Nanobody recognition of bacterial ribosome-binding factor A

A phenylalanine in a loop of bacterial ribosome-binding factor A was the most distinctive residue of the site studied here, its aromatic ring lying against a designed nanobody. Nothing was measured in the laboratory, and every structure and outcome below was a computational prediction.

Target sequence: MADRDRKNLKFANILKYQITQIIQKELSDPRIGFITITNIKISSDRRRATVYVSILGDEKQKKESLKGLTSAAGFIRHTLSRKIETRFTPEIEFIEDINPATRVEEILREIEGSKEQ

Starting nanobody, numbered sequentially along the chain: QVQLQESGGGSVQPGGSLTLSCAASGYSIRSMNMGWFRQAPGKENEGVAAIGGRSGKPTYADSVKGRFTISRDNAKDTVYLRMNSLKPEDTAIYYCASLRVRRSLGRREMYWGQGTQVTVSS

Co-folded model of the target and the binder:
Amino acid sequence: MADRDRKNLKFANILKYQITQIIQKELSDPRIGFITITNIKISSDRRRATVYVSILGDEKQKKESLKGLTSAAGFIRHTLSRKIETRFTPEIEFIEDINPATRVEEILREIEGSKEQ
Amino acid sequence: QVQLQESGGGSVQPGGSLTLSCAASGYSIRSMNMGWFRQAPGKENEGVAAIGGRSGKPTYADSVKGRFTISRDNAKDTVYLRMNSLKPEDTAIYYCASLRVRRSLGRREMYWGQGTQVTVSS
């Protein structure tokens, strides 16, 4: 494995651990429900991190949780900068991780009308 | 002052069943969102199931849907996780979690239990 790829994988794992801790222990926004980080993608220059999340709850709770996480992105970035040794802490973006099979079914349903199960 | 105590963990063979319980003390779980998380060795916590305080609606992670059932008994301040068709990958420490929203303070409070071990092996 090239040194750059190994360092990027290590950095993503550090972010996943630290962001998980922040979400579970340090966020107070009442909109944020039960969150699991499923994946993190880091830009090649390490200036941006896309955090994929799975949210337990109904659709209203999921939407509220994403709004709360998005509002907390700056706080999370600031808290990270105090917890990890890095010259630059990436900007944080949260995106809901949708199962690919379920996503295909949702797209087909939208094309064919409102057949919900 | 909220305390959560899990019980019902143990060892089972693949295909077996277990029911976990989470008893709350120090506060009523009525209207609180309750959930179960699990942590396998070397992994981060992942959400397994949740049940809404007002709605009572259960939600599940894709990996357990159809096999696990979450339920609540508000009179006993207890939440249950019935686990059927258990697989080796379900092996983990299972934690009960409670989400309390203190709207007058604009605060989200999350409480965790101590965990109970579930082991699924041949």

Initially, the nanobody's Asn33, Phe37, Ala50, Leu99 and Met110 surrounded that ring, target Phe34, while its Arg108 hydrogen-bonded to the target backbone. Each candidate carried replacements in the nanobody's binding loops (CDRs) and was compared with the working design, the best so far, from which it was made.

The first candidate changed glycine 35 to tryptophan in CDR1 and alanine 50 to histidine in CDR2. Gly35 had grazed target Phe34, and Ala50 had rested against Phe34 and Leu56. It ranked far worse. No reliable complex emerged, probably because the larger side chains crowded the ring.

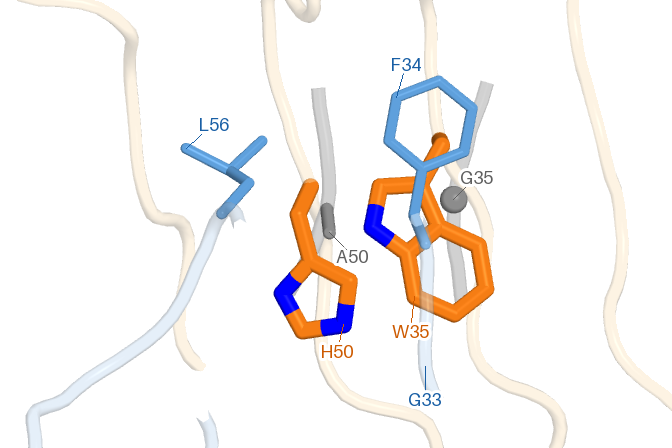
Glycine 35 to tryptophan and alanine 50 to histidine, with old side chains gray, new ones orange, and target Gly33, Phe34 and Leu56 blue. Only one of the repeated predictions is pictured each time, with dashes for its possible hydrogen bonds; only those that persist from model to model count as bonds in the text.

In CDR3, leucine 99 to asparagine was paired with arginine 107 to glutamate. Leu99 had lain against target Gly33 and Phe34, while Arg107 had brushed target Ser28. The result was a predicted loss. The model could not place this nanobody confidently, perhaps because a polar amide suited the ring poorly.

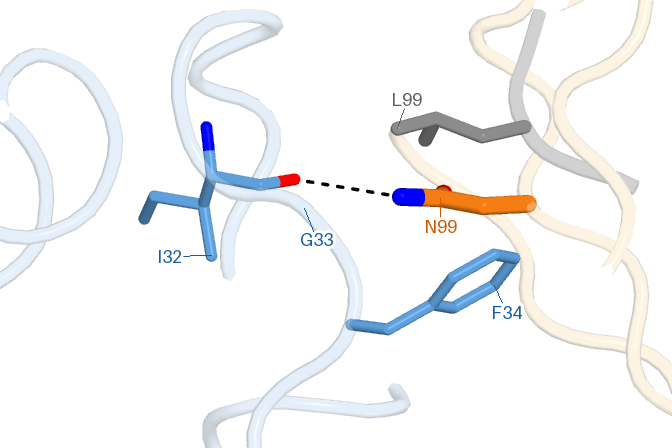
Leucine 99 to asparagine beside target Ile32, Gly33 and Phe34.

Threonine 59 to isoleucine, in CDR2, came with leucine 99 to methionine beside the ring. Thr59 had hydrogen-bonded to the backbone of target Gly57. This candidate scored below the working design. Met99 kept leucine's contacts, and Ile59 met target Leu56 and Gly57 but lacked the bonding hydroxyl, a plausible cost.

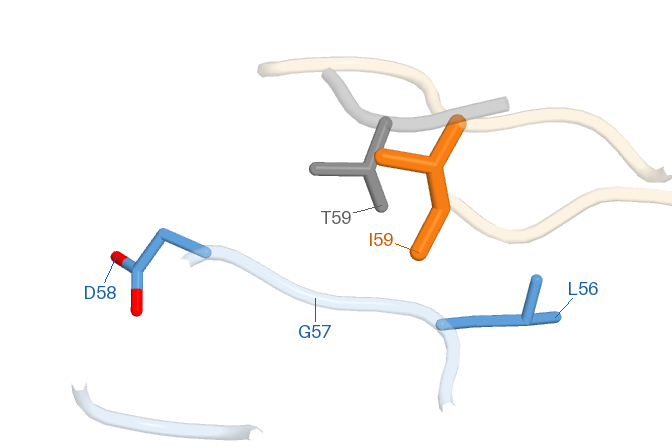
Threonine 59 to isoleucine near target Leu56, Gly57 and Asp58.

Asparagine 33 to lysine, in CDR1, and arginine 107 to tyrosine altered a contact with target Phe34 and a glancing one with target Ser28. The ranking was essentially unchanged, and neither was kept. Both new residues reproduced the old contacts.

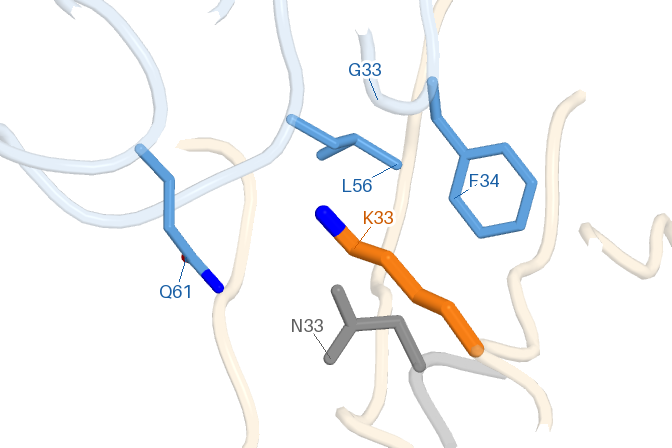
Asparagine 33 to lysine with target Phe34, Leu56 and Gln61.

Next came glycine 52 to arginine, at a CDR2 position without a steady contact, and leucine 99 to isoleucine, against target Gly33 and Phe34. By the model, this candidate was more likely to bind, and it became the working design. Arg52 formed a salt bridge with target Asp58 and a hydrogen bond to Gln61, Ile99 retained leucine's partners, and nanobody Met110 gained contact with target Gln24. The new polar contacts, the fit of isoleucine, or both may have helped.

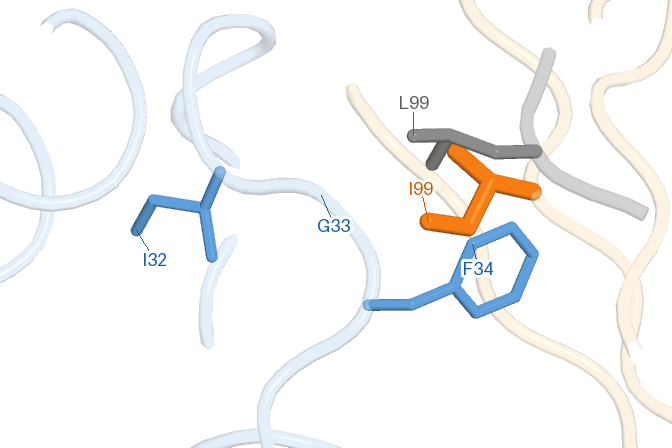
Leucine 99 to isoleucine beside target Ile32, Gly33 and Phe34.

Asparagine 33 to serine and, in CDR3, alanine 97 to tyrosine both altered residues lying against target Phe34. A large predicted loss followed, with no dependable binding geometry. Tyrosine may have been too bulky for alanine's space.

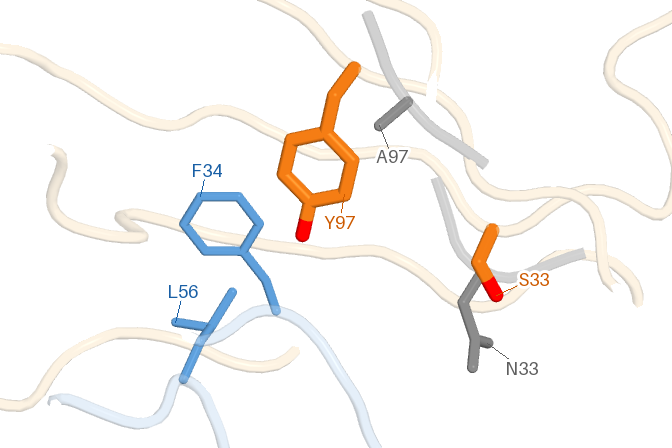
Asparagine 33 to serine and alanine 97 to tyrosine near target Phe34 and Leu56.

Asparagine 33 to histidine revisited that Phe34 contact, alongside arginine 103 to tyrosine at a CDR3 position with no regular partner. The pair ranked better and was carried forward. His33 lay against the ring, Tyr103 made no lasting contact, and framework Asn45 gained a hydrogen bond to target Gln24. Histidine's flat ring may have suited phenylalanine, although neither replacement was tested alone.

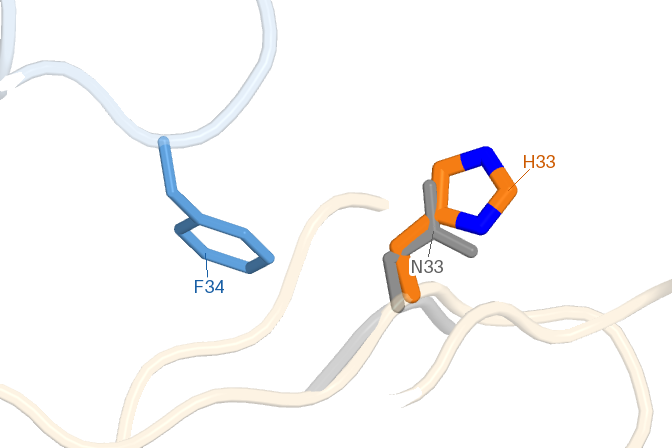
Asparagine 33 to histidine beside target Phe34.

Glycine 106 to isoleucine was combined with methionine 110 to glutamine, both in CDR3. Gly106 had skimmed target Ser28 and Pro30, and Met110 had pressed against target Gln24 and Phe34. The candidate scored far below the working design and could not be positioned reliably. A polar amide was plausibly a poor substitute for methionine at the ring.

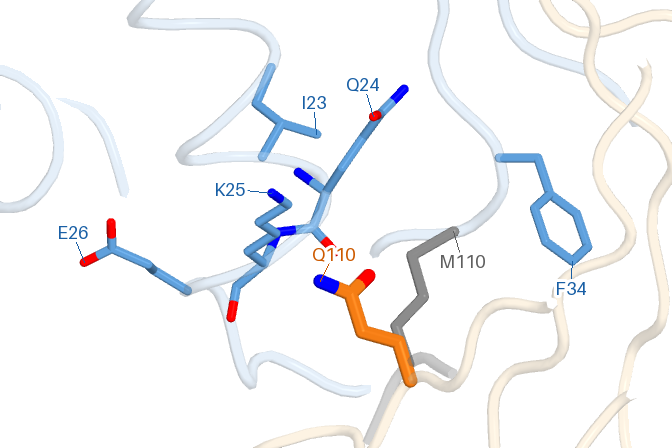
Methionine 110 to glutamine, overlaid on the earlier pose, with target Ile23, Gln24 and Phe34.

Methionine 110 to glutamine recurred with proline 58 to threonine, at a CDR2 position lacking steady contact. It ranked far worse. Gln110 still met target Gln24 and Phe34, and nanobody Lys57 gained a salt bridge to target Asp58. However, framework Glu44 and Asn45 lost their respective contacts with target Tyr17 and Gln24, suggesting a shifted interface.

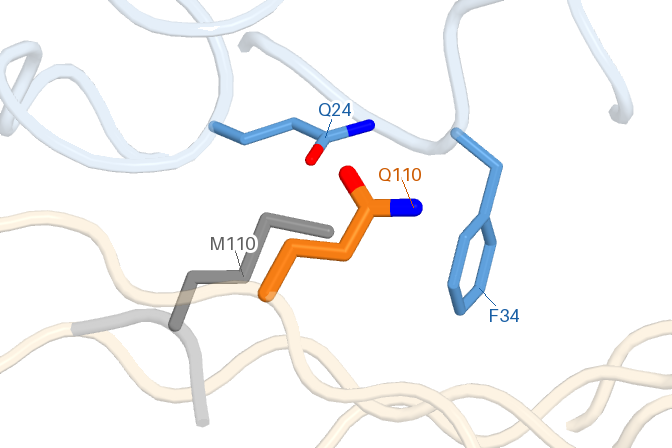
Methionine 110 to glutamine with target Gln24 and Phe34.

Arginine 102 to aspartate, at a CDR3 position without a stable partner, also accompanied methionine 110 to glutamine. The model judged this candidate less likely to bind. Gln110 kept target Phe34, but both it and nanobody Asn45 lost target Gln24, which may have contributed.

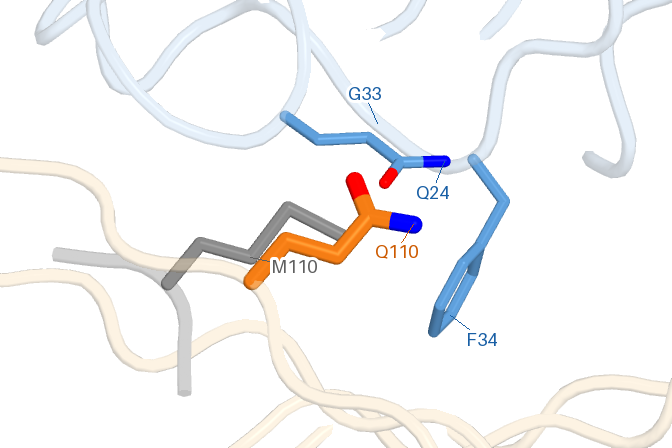
Methionine 110 to glutamine near target Gln24, Gly33 and Phe34.

Another candidate joined methionine 110 to glutamine with serine 31 to aspartate, where CDR1 had made no consistent contact. The predicted loss was large. Gln110 only grazed target Ile23, Gln24 and Phe34, and a new salt bridge from nanobody Glu44 to target Lys16 apparently could not offset the looser packing.

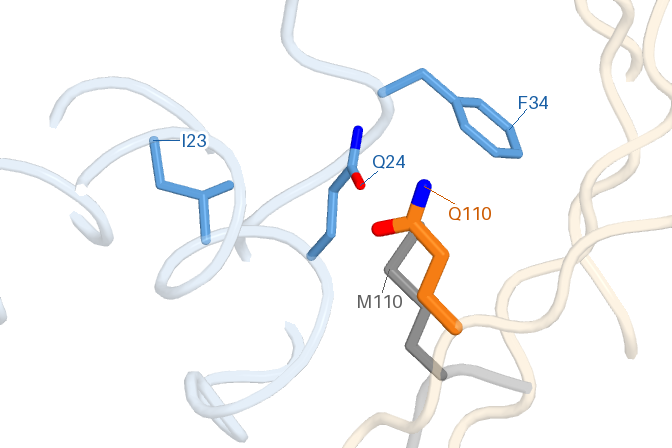
Methionine 110 to glutamine beside target Ile23, Gln24 and Phe34.

Serine 28 to threonine, in the nanobody's CDR1, was tried with glycine 106 to isoleucine. The serine had lacked a steady partner, and the glycine had brushed target Ser28 and Pro30. This pair ranked worse. Both positions behaved as before, and nanobody Glu44 gained a salt bridge to target Lys16, so the contacts did not explain the result.

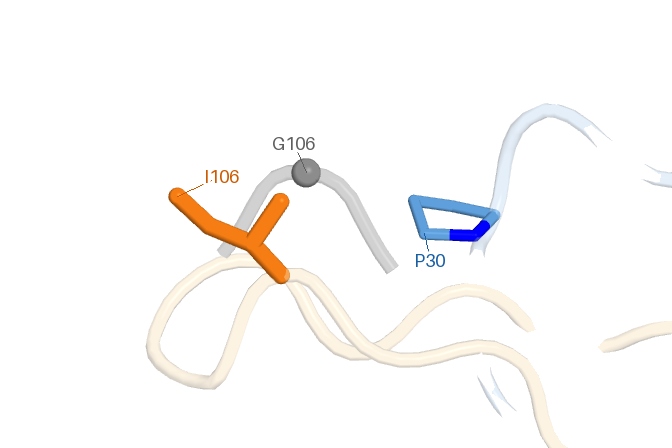
Glycine 106 to isoleucine near target Pro30.

Isoleucine 99 to leucine restored the original residue against target Gly33 and Phe34, while serine 104 to glycine altered a CDR3 position with no persistent contact. The candidate scored below the working design. Contacts were unchanged; isoleucine's shape may have fitted better, or glycine may have loosened the loop.

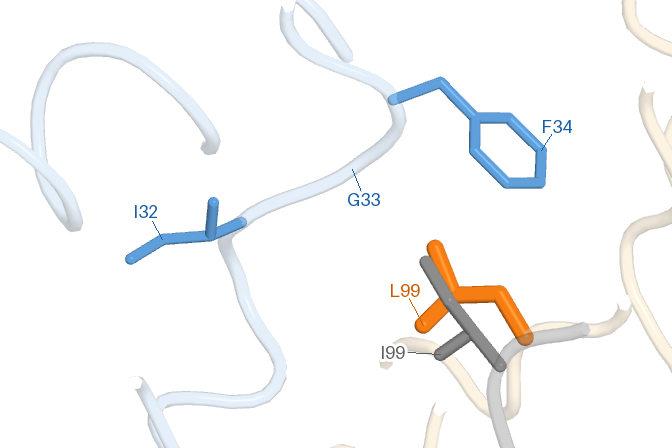
Isoleucine 99 to leucine with target Ile32, Gly33 and Phe34.

Glycine 35 to isoleucine and glycine 106 to threonine added side chains where the first had lightly touched target Phe34 and the second target Ser28 and Pro30. By the model, binding became far less likely. No convincing complex formed, consistent with limited room at position 35.

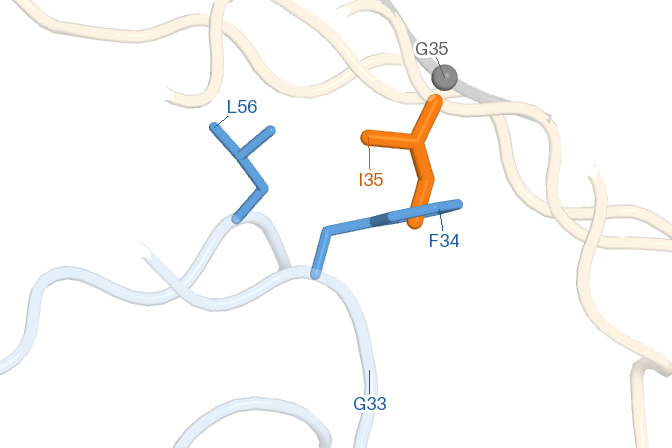
Glycine 35 to isoleucine, overlaid on the earlier pose, with target Gly33, Phe34 and Leu56.

Glycine 35 to threonine and isoleucine 99 to valine both changed neighbours of target Phe34. They ranked far worse, leaving the binding geometry uncertain. Even threonine may have crowded the ring, although valine's shorter reach could also have mattered.

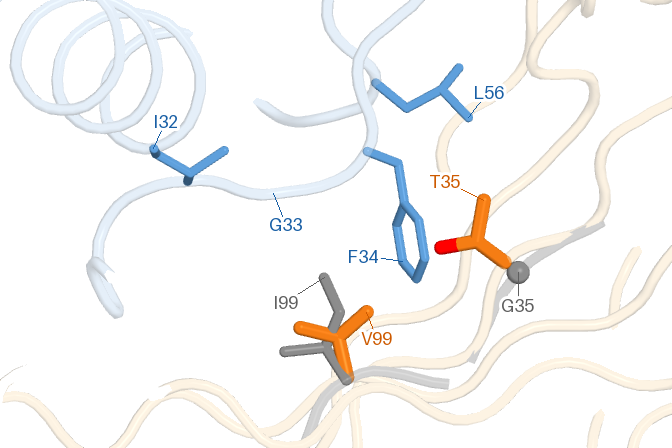
Glycine 35 to threonine and isoleucine 99 to valine, overlaid on the earlier pose, near target Gly33 and Phe34.

Arginine 107 to asparagine was paired with arginine 108 to glutamate in CDR3. Arg107 had by now settled against target Ser28, and Arg108 had hydrogen-bonded to the backbone of target Leu27, Ser28 and Ile32. A large predicted loss resulted, without a trustworthy placement. Glutamate's side chain cannot donate hydrogen bonds to backbone carbonyls as arginine's does, which probably contributed.

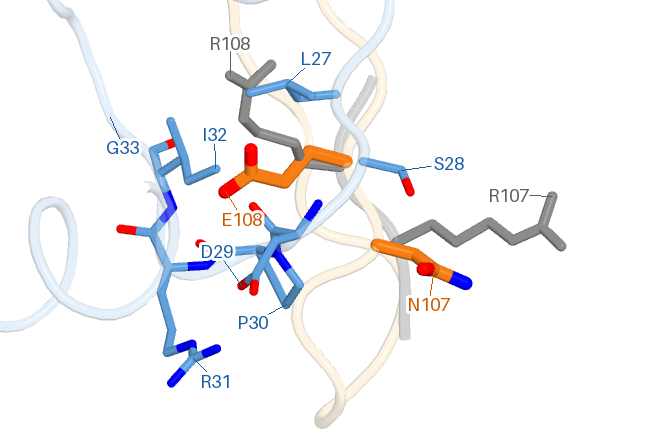
Arginine 107 to asparagine and arginine 108 to glutamate, overlaid on the earlier pose, along target Leu27 to Gly33.

Arginine 107 to asparagine was also combined with methionine 110 to tyrosine, altering the former's contact with target Ser28 and the latter's with Gln24 and Phe34. The candidate scored far below the working design. The model found no reliable arrangement, possibly because rigid tyrosine could not fit where flexible methionine had.

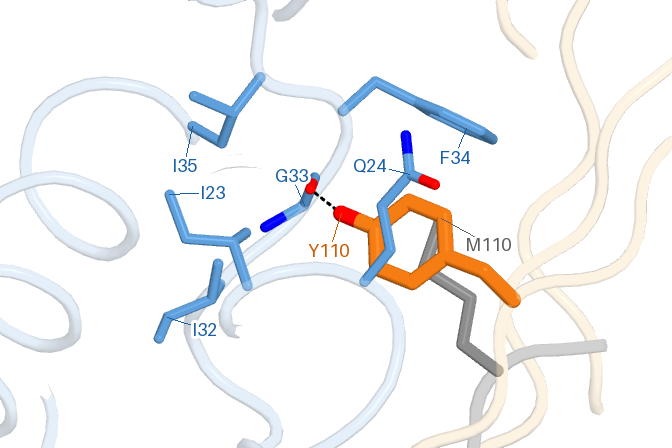
Methionine 110 to tyrosine among target Ile23, Gln24, Ile32 and Phe34.

The best design overall carried asparagine 33 to histidine, glycine 52 to arginine, leucine 99 to isoleucine and arginine 103 to tyrosine. It ranked far better than the starting nanobody, and its interface was predicted with moderate confidence.

Final sequence: QVQLQESGGGSVQPGGSLTLSCAASGYSIRSMHMGWFRQAPGKENEGVAAIRGRSGKPTYADSVKGRFTISRDNAKDTVYLRMNSLKPEDTAIYYCASIRVRYSLGRREMYWGQGTQVTVSS

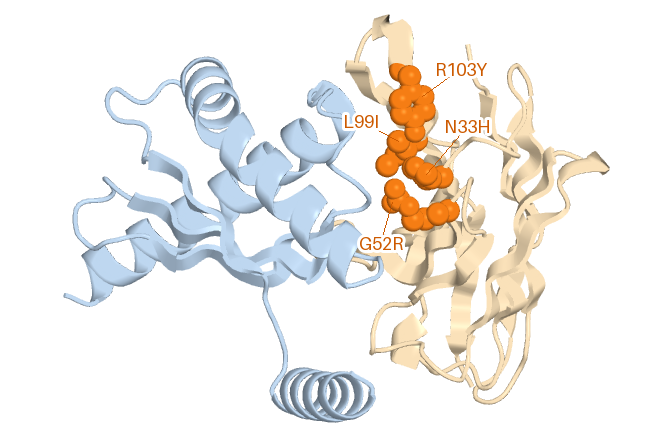
The final complex, with the target pale blue, the nanobody pale orange and the replaced side chains as orange spheres.

Because replacements came in pairs, preferences at single positions remained inferences. The predictions favored a close, largely nonpolar enclosure for target Phe34, built from nanobody His33, Phe37, Ile99 and flexible Met110, with small residues at 35, 50 and 97 leaving room for the ring. Around it, they favored hydrogen bonds to the target backbone from Arg108, Thr59, Gly47 and Trp112, and a long Arg52 reaching target Gln61, although its salt bridge did not persist in the final model. They disfavored candidates that enlarged Gly35, Ala50 or Ala97, put a polar amide at 99 or 110 or tyrosine at 110, or removed the hydrogen-bond donors at 59 and 108.